Designing a minibinder for a truncated hemoglobin

The target is the group 1 truncated hemoglobin from Marinicauda.

Target sequence: MTTIYDRYGGFAKLRKVISDFYERVLDDQRLSPFFEHIEMARLIDHQTKFIASITGGPASFTNSQLQRAHARLGITSGDFRAVVQLLEETFEDHGFESADIAQVMREVRQREGYIVSADVKSDA

Starting binder: SEELRELIRAAEIFRWKVENRMHYNEPLSKLGEKSLQGFRRHPSIIAEIKRILEEGAREGKSVQEIGEEALRLLDRILAEARERLRRQ

Predicted complex (target, then binder):
């Protein structure tokens, strides 16, 4: 059984997808400020390892590593949804099949609690 | 100083995109439109960036050659803007 990681060209392909994703994020006026003081090459490498780990690749990426990487950013649930939409669109534009994209996005959404800071929610 | 901070941020983002495209050897020509919104208060900078990208492509320059020229411009812009901000 081949993994999503193997079917689409491994780390190099995923890194290209993630770099294109961050080009889109930096054009989004709402999302861009979160990355103002971020070394983008290192961020892209770390995020590619995260995606590799959830797509069956050889990377190991823990939920506490994910939380530490995002803890100081102040990402809201609304921001997370915007990020997820851009990521999904980027995978589509890179020729990933819809079933594979759905699986990746399910894995990403399951980890929302380690990415979102949640303090800007005001509902009961 | 808000204008200077905005310029520095725009230049940092555009510089990173140039480097990213150079890394993947991908065309720089599409960066201009959406990515130039951060330079909207600096039409001479927009014109200069567009000239580098568009003329380089017409002349058959590689992505690497065009990118290096763009990086030199952006590094000058950053150095000047950061110096002006520091004086305030």
């Amino acid at each position: 059984m081949t993994t999503i990681y193997d079917r689409y060209g491994g780390f190099a392909k995923l890194r290209k997808v993630i770099s294109d994703f961050y080009e889109r994020v930096l054009d989004d006026q709402r999302l861009s400020p979160f990355f103002e003081h971020i070394e983008m090459a290192r961020l892209i490498d770390h995020q590619t390892k995260f995606i590799a780990s959830i797509t069956g690749g050889p990377a190991s990426f823990t939920n506490s590593q994910l939380q530490r990487a995002h803890a100081r950013l102040g990402i809201t649930s609304g921001d997370f949804r915007a990020v997820v939409q851009l990521l999904e669109e980027t995978f589509e534009d890179h020729g990933f099949e819809s079933a594979d994209i759905a699986q990746v996005m399910r894995e990403v959404r399951q980890r929302e609690g380690y990415i979102v800071s949640a303090d800007v929610k005001s509902d009961a | 100083s808000e204008e200077l901070r905005e310029l520095i941020r725009a230049a940092e983002i555009f510089r990173w995109k140039v480097e990213n495209r150079m890394h993947y050897n991908e065309p720089l020509s599409k960066l201009g439109e959406k990515s130039l919104q951060g330079f909207r208060r600096h039409p001479s900078i927009i014109a200069e960036i567009k000239r580098i990208l568009e003329e380089g492509a017409r002349e058959g320059k590689s992505v690497q050659e065009i990118g290096e020229e763009a990086l030199r411009l952006l590094d000058r812009i950053l150095a000047e803007a950061r110096e002006r901000l520091r004086r305030q």

Every structure and every shift in binding described here comes from computation, and none has been measured.

1. What does Glu33Pro do in the binder's second helix, where the glutamate has no lasting contact with the target? Prediction: computed binding goes up, and this variant becomes the reference, the design that further changes build on and are compared with. Proline makes no lasting contact either, while binder Glu26 now lies near the like-charged target Asp20. Neither observation explains the gain.

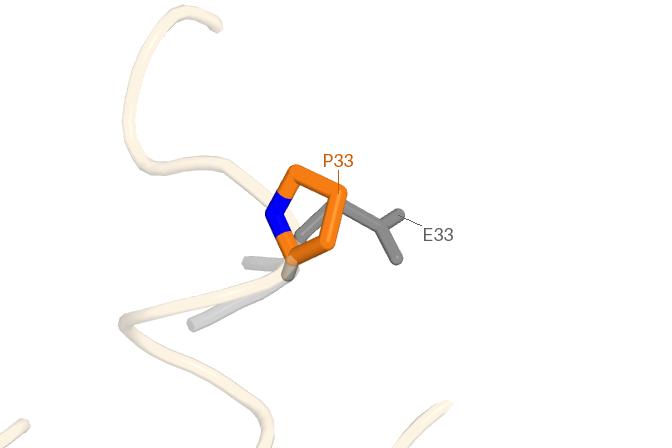
Glu33Pro, with the old side chain gray and the new one orange; target residues, blue in close-ups, are too distant to appear here. Each close-up shows one of several predicted models, with close polar atoms joined by dashes; the text follows the consensus of the predictions, so the two can differ.

2. What about Lys50Glu + Ile77Val, in the third and fourth helices, where neither residue engages the target? Prediction: a loss, so the reference stands. The replacements also stay off the interface. The cost may lie within the binder's own fold, and either change could be responsible.

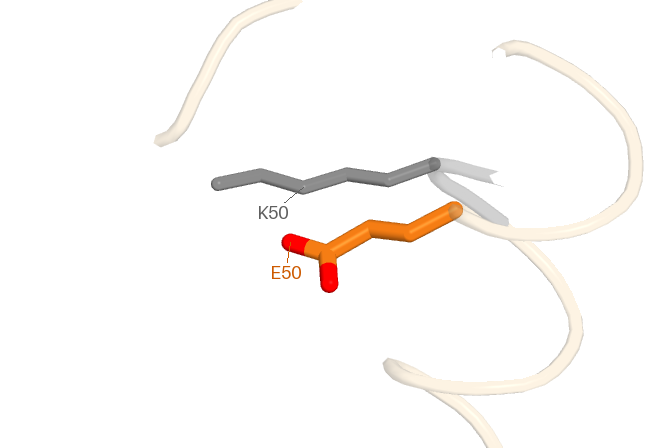
Lys50Glu, with no target residue near enough to draw.

3. How does Asn20Ser + Lys34Trp fare, given that Asn20 hydrogen-bonds to target Glu23 and Lys34 only grazes target Asp27? Prediction: the pair is severely damaging, and the binder can no longer be placed reliably. Serine may be too short to reach target Glu23, or tryptophan too bulky for its site.

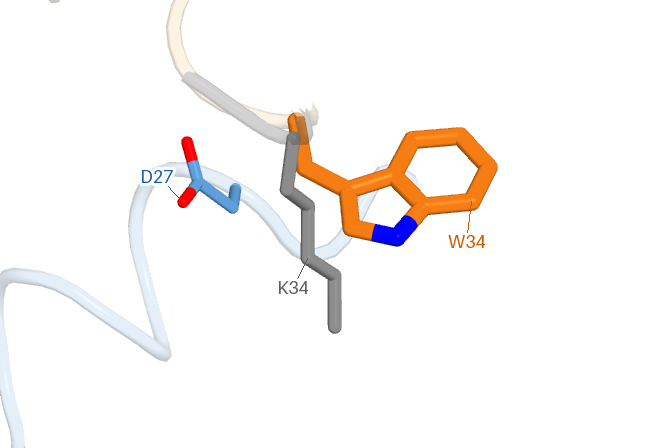
Lys34Trp beside target Asp27, with the variant overlaid on the reference pose.

4. What follows from Glu6Arg + Glu26Asp? Glu6 has no stable target partner, while Glu26, in a loop, forms a salt bridge with target Lys16 and lies near target Asp20. Prediction: the pair is favorable and enters the reference. Arg6 finds no partner, the shorter Asp26 keeps both the bridge and the like-charged neighbor, and binder Gln37 gains a hydrogen bond to the backbone of target Asp27. That bond may help, though neither change can be credited alone.

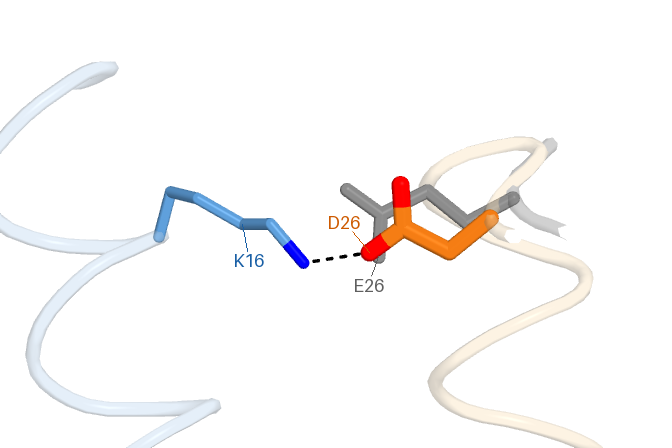
Glu26Asp with target Lys16.

5. What is the effect of Leu31Ile + Gly32Pro + Lys50Arg? Leu31, in a loop, brushes target Glu23, and the other two have no persistent contact. Prediction: a gain, and all three changes are carried forward. None of the new residues holds on to the target. Proline might stiffen the loop, but the contacts offer no explanation.

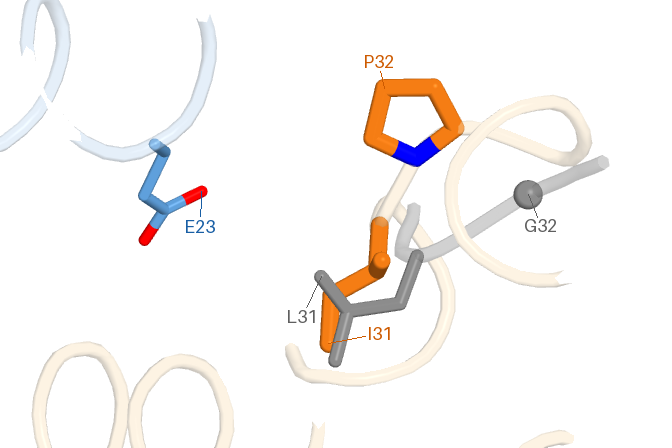
Leu31Ile + Gly32Pro with target Glu23.

6. What happens with Arg9Gln + Ile13Asn + Lys17Leu in the first helix? Arg9 hydrogen-bonds to the backbone of target Ser32 and rests against target Glu36, and Ile13 meets target Leu26. Lys17 forms a salt bridge with target Asp27 and lies along target Glu23, bonding to its backbone. Prediction: computed binding goes down sharply. No dependable arrangement emerges, plausibly because positive charge and a hydrophobic contact disappear together.

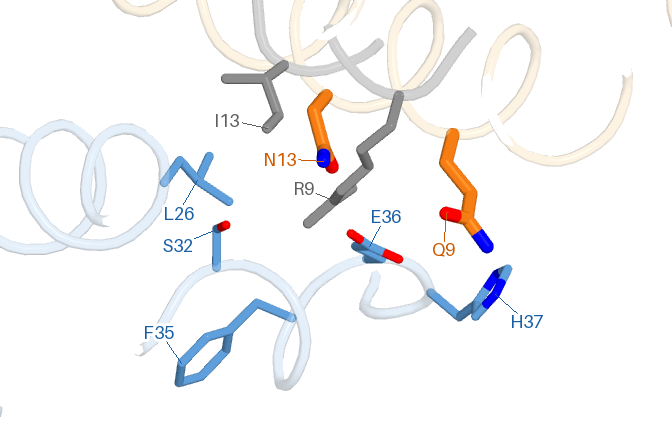
Arg9Gln + Ile13Asn near target Leu26, Ser32 and Glu36.

7. How does Ile13Thr alone play out, where isoleucine sits against target Leu26? Prediction: a large loss. Threonine still touches that leucine, and binder Arg9 even gains a salt bridge with target Glu36. A smaller, more polar side chain probably covers the leucine less well, so keeping a contact need not mean keeping its value.

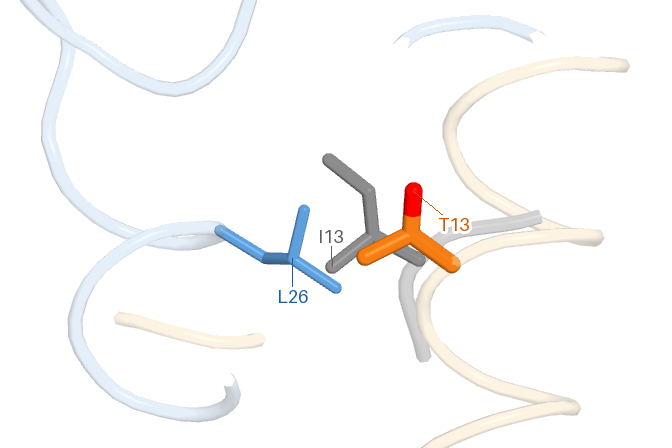
Ile13Thr with target Leu26.

8. What does Asn20Ala do at the position that hydrogen-bonds to target Glu23? Prediction: it is strongly unfavorable. Alanine only skims target Ser19 and Glu23. Its methyl group cannot donate a hydrogen bond, which suggests that the asparagine's amide is an important partner for the carboxylate.

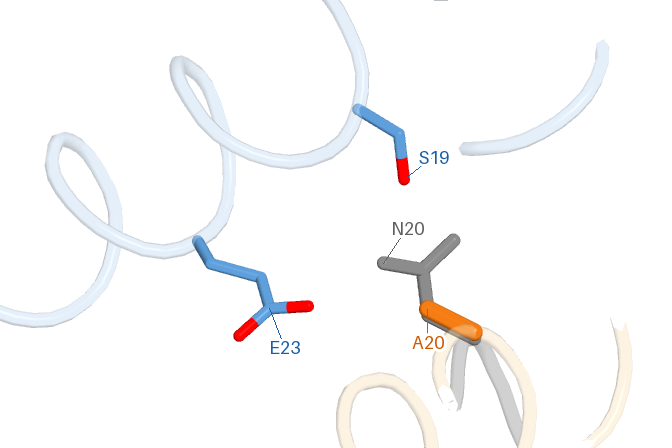
Asn20Ala with target Ser19 and Glu23.

9. And Trp16Gln, where the indole nestles among target Tyr22, Glu23, Leu26, Met40 and Ile44? Prediction: computed binding falls steeply. The variant has no trustworthy position on the target. This largely hydrophobic patch likely needs a broad nonpolar surface, which glutamine cannot supply.

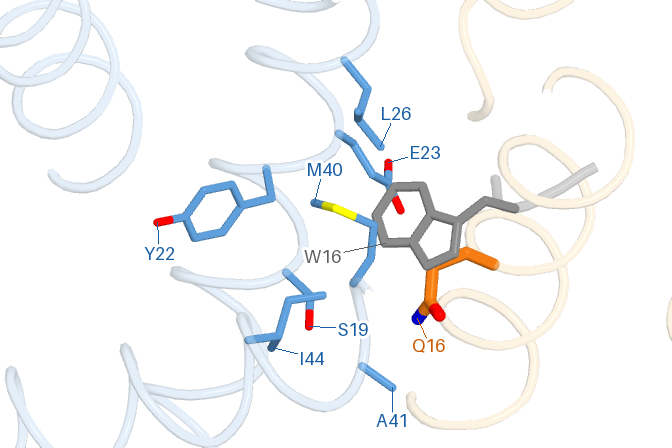
Trp16Gln among target residues including Tyr22, Leu26, Met40 and Ile44.

10. What comes of Arg9Tyr + Ile13Leu, replacing the arginine at target Ser32 and Glu36 and the isoleucine at target Leu26? Prediction: a heavy loss, with the binder's placement left uncertain. Leucine preserves hydrophobicity but branches differently, and tyrosine gives up the positive charge. Either could spoil the fit.

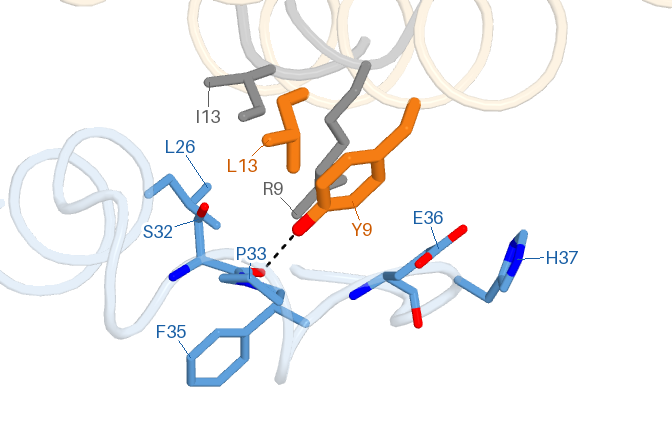
Arg9Tyr + Ile13Leu near target Leu26, Ser32 and Glu36.

11. How does the binder respond to Trp16Glu + Lys17Ala? Trp16 covers the patch around target Met40, and Lys17 links to target Glu23 and Asp27. Prediction: the pair is highly damaging, and no convincing complex forms. Besides losing the indole, the binder becomes more negative opposite acidic residues, which probably adds repulsion.

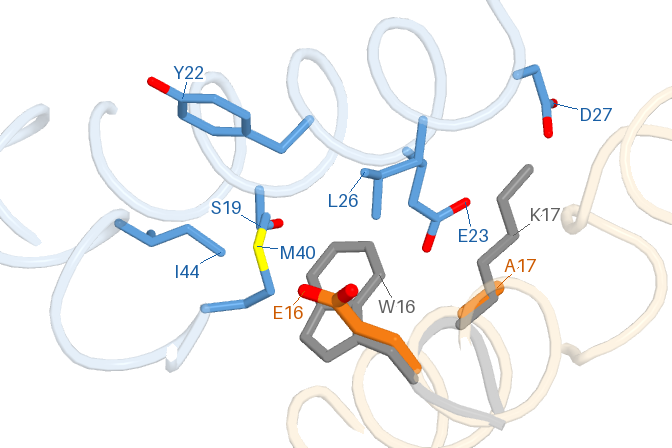
Trp16Glu + Lys17Ala overlaid on the reference pose, near target Glu23, Asp27 and Met40.

12. What does Arg9Leu do on its own, where arginine bonds to the backbone of target Ser32 and leans on target Glu36? Prediction: computed binding goes down. Leucine still lies against the glutamate but makes no hydrogen bond. The missing bond, the missing charge or both may account for the cost.

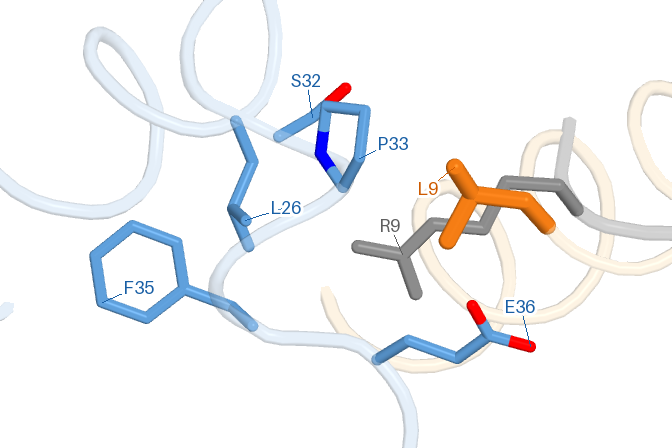
Arg9Leu near target Ser32, Phe35 and Glu36.

13. Where does Trp16Tyr + Arg21Tyr + Lys34Val lead? Trp16 occupies the hydrophobic patch, Arg21 forms a salt bridge with target Glu23, and Lys34 lightly touches target Asp27. Prediction: a large loss, with no reliable binding geometry. A smaller ring at position 16 and the lost bridge are both plausible causes, but the three changes cannot be separated.

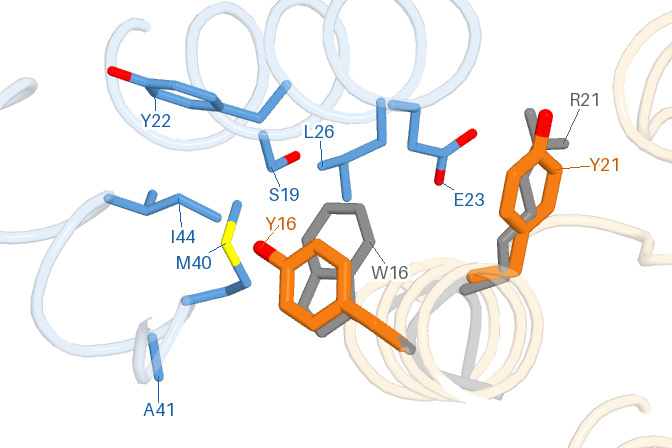
Trp16Tyr + Arg21Tyr overlaid on the reference pose, near target Tyr22, Glu23 and Met40.

14. What about Arg9His + Arg21Tyr, which exchanges the arginine at target Ser32 and Glu36 and the one paired with target Glu23? Prediction: the combination is very unfavorable. His9 keeps its predecessor's contacts, while Tyr21 rests on target Glu23 and hydrogen-bonds to it. Binder Lys17 trades its bond to that glutamate's backbone for a salt bridge, binder Asn20 loses its hydrogen bond, and binder Tyr24 slips off target Ser19. The disturbed network around target Glu23 may be to blame, though histidine could contribute too.

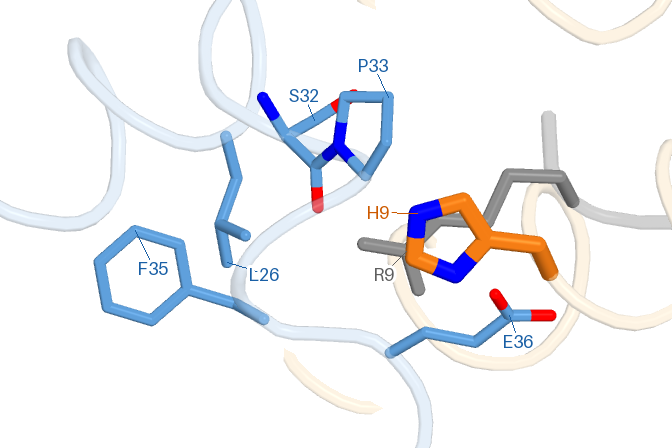
Arg9His near target Ser32, Phe35 and Glu36.

15. How does Tyr24Lys + Asp26Met turn out? Tyr24 hydrogen-bonds to target Arg15 and lies across target Lys16 and Ser19, while Asp26 forms a salt bridge with that lysine. Prediction: computed binding drops far, and the binder's position is unresolved. Adding a positive charge and removing a negative one likely suits this basic region poorly.

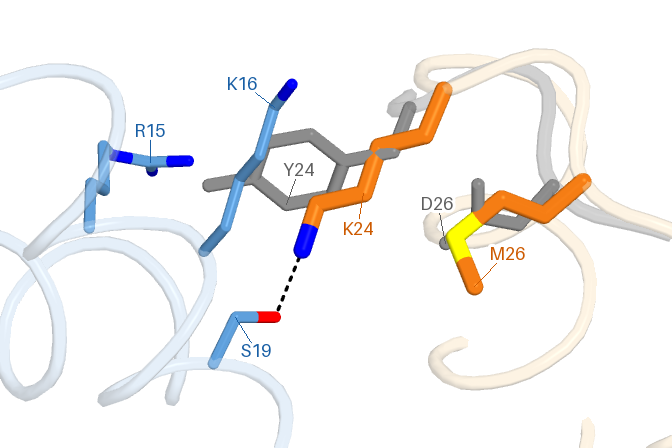
Tyr24Lys + Asp26Met with target Arg15, Lys16 and Ser19.

16. What results from Arg21Lys + Tyr24Glu + Ser35Tyr? Arg21 pairs with target Glu23, Tyr24 meets target Arg15, Lys16 and Ser19, and Ser35, in the second helix, hydrogen-bonds to target Asp27. Prediction: a major loss, leaving no well-defined complex. The new charges look compatible with the target, so shape may be the problem, such as the ring removed at 24 or the one added at 35.

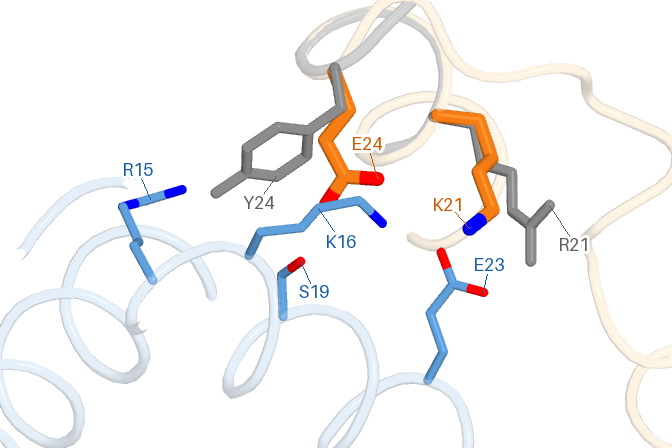
Arg21Lys + Tyr24Glu overlaid on the reference pose, with target Arg15, Lys16, Ser19 and Glu23.

17. What does Arg9Phe do, putting an aromatic ring where arginine meets target Ser32 and Glu36? Prediction: it is unfavorable. The ring spreads over target Ser32, Pro33, Phe35 and Glu36 without the backbone hydrogen bond. Binder Tyr24 gains a hydrogen bond to target Ser19, and binder Gln37 touches and bonds to target Gln29. As with leucine, nonpolar contact appears not to replace arginine's polar interactions.

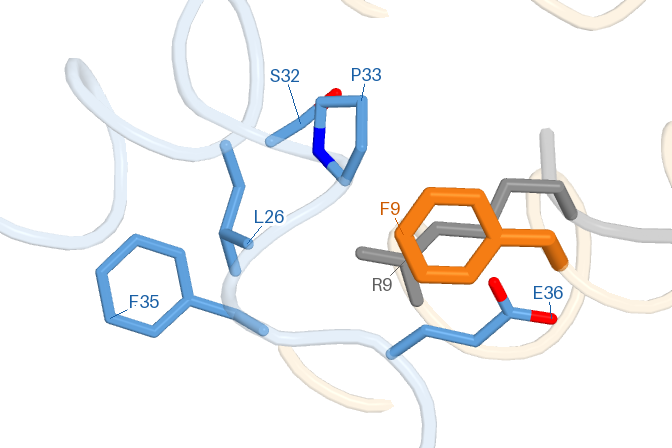
Arg9Phe near target Ser32, Pro33, Phe35 and Glu36.

The best design overall is variant 5, carrying Glu6Arg + Glu26Asp + Leu31Ile + Gly32Pro + Glu33Pro + Lys50Arg. It shows a large predicted gain over the start, with a confidently modelled interface. Among the changed residues only Asp26 contacts the target steadily, so direct contacts leave much of that gain unexplained.

Final binder: SEELRRLIRAAEIFRWKVENRMHYNDPLSKIPPKSLQGFRRHPSIIAEIRRILEEGAREGKSVQEIGEEALRLLDRILAEARERLRRQ

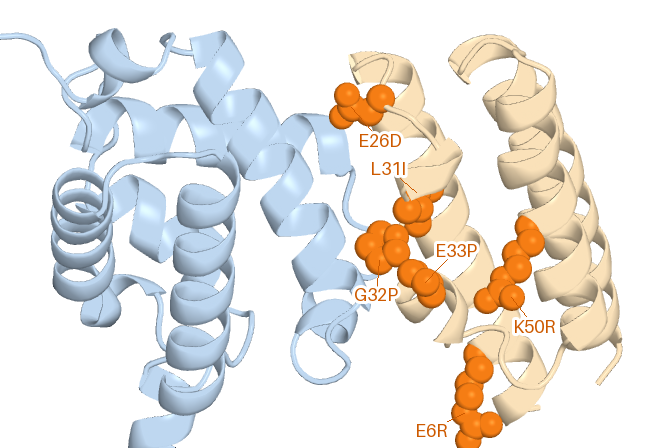
The final complex, with the target pale blue, the binder pale orange and side chains that differ from the start as orange spheres.

What does this target want from a binder? The predictions favor an interface carried by the binder's first helix, with Trp16 on the patch of target Tyr22, Leu26, Met40 and Ile44, and a hydrophobic Ile13 beside it. Around that center they favor matched polar groups: binder Lys17, Asn20, Arg21 and Ser35 face target Glu23 and Asp27, while binder Tyr24 and an acidic residue at 26 face target Arg15 and Lys16. At position 9, arginine bonding to the backbone of target Ser32 is preferred over leucine or phenylalanine.

The evidence is firmest for binder positions 9, 13, 16 and 20, each of which is changed alone; the rest depends on contacts and combined changes. The predictions argue against smaller polar residues at 13 or 16, against removing the hydrogen-bond donor at 20 and, more tentatively, against adding charges that match the target's own. They favor keeping the first helix's contact face intact and exploring the loop and other positions around it.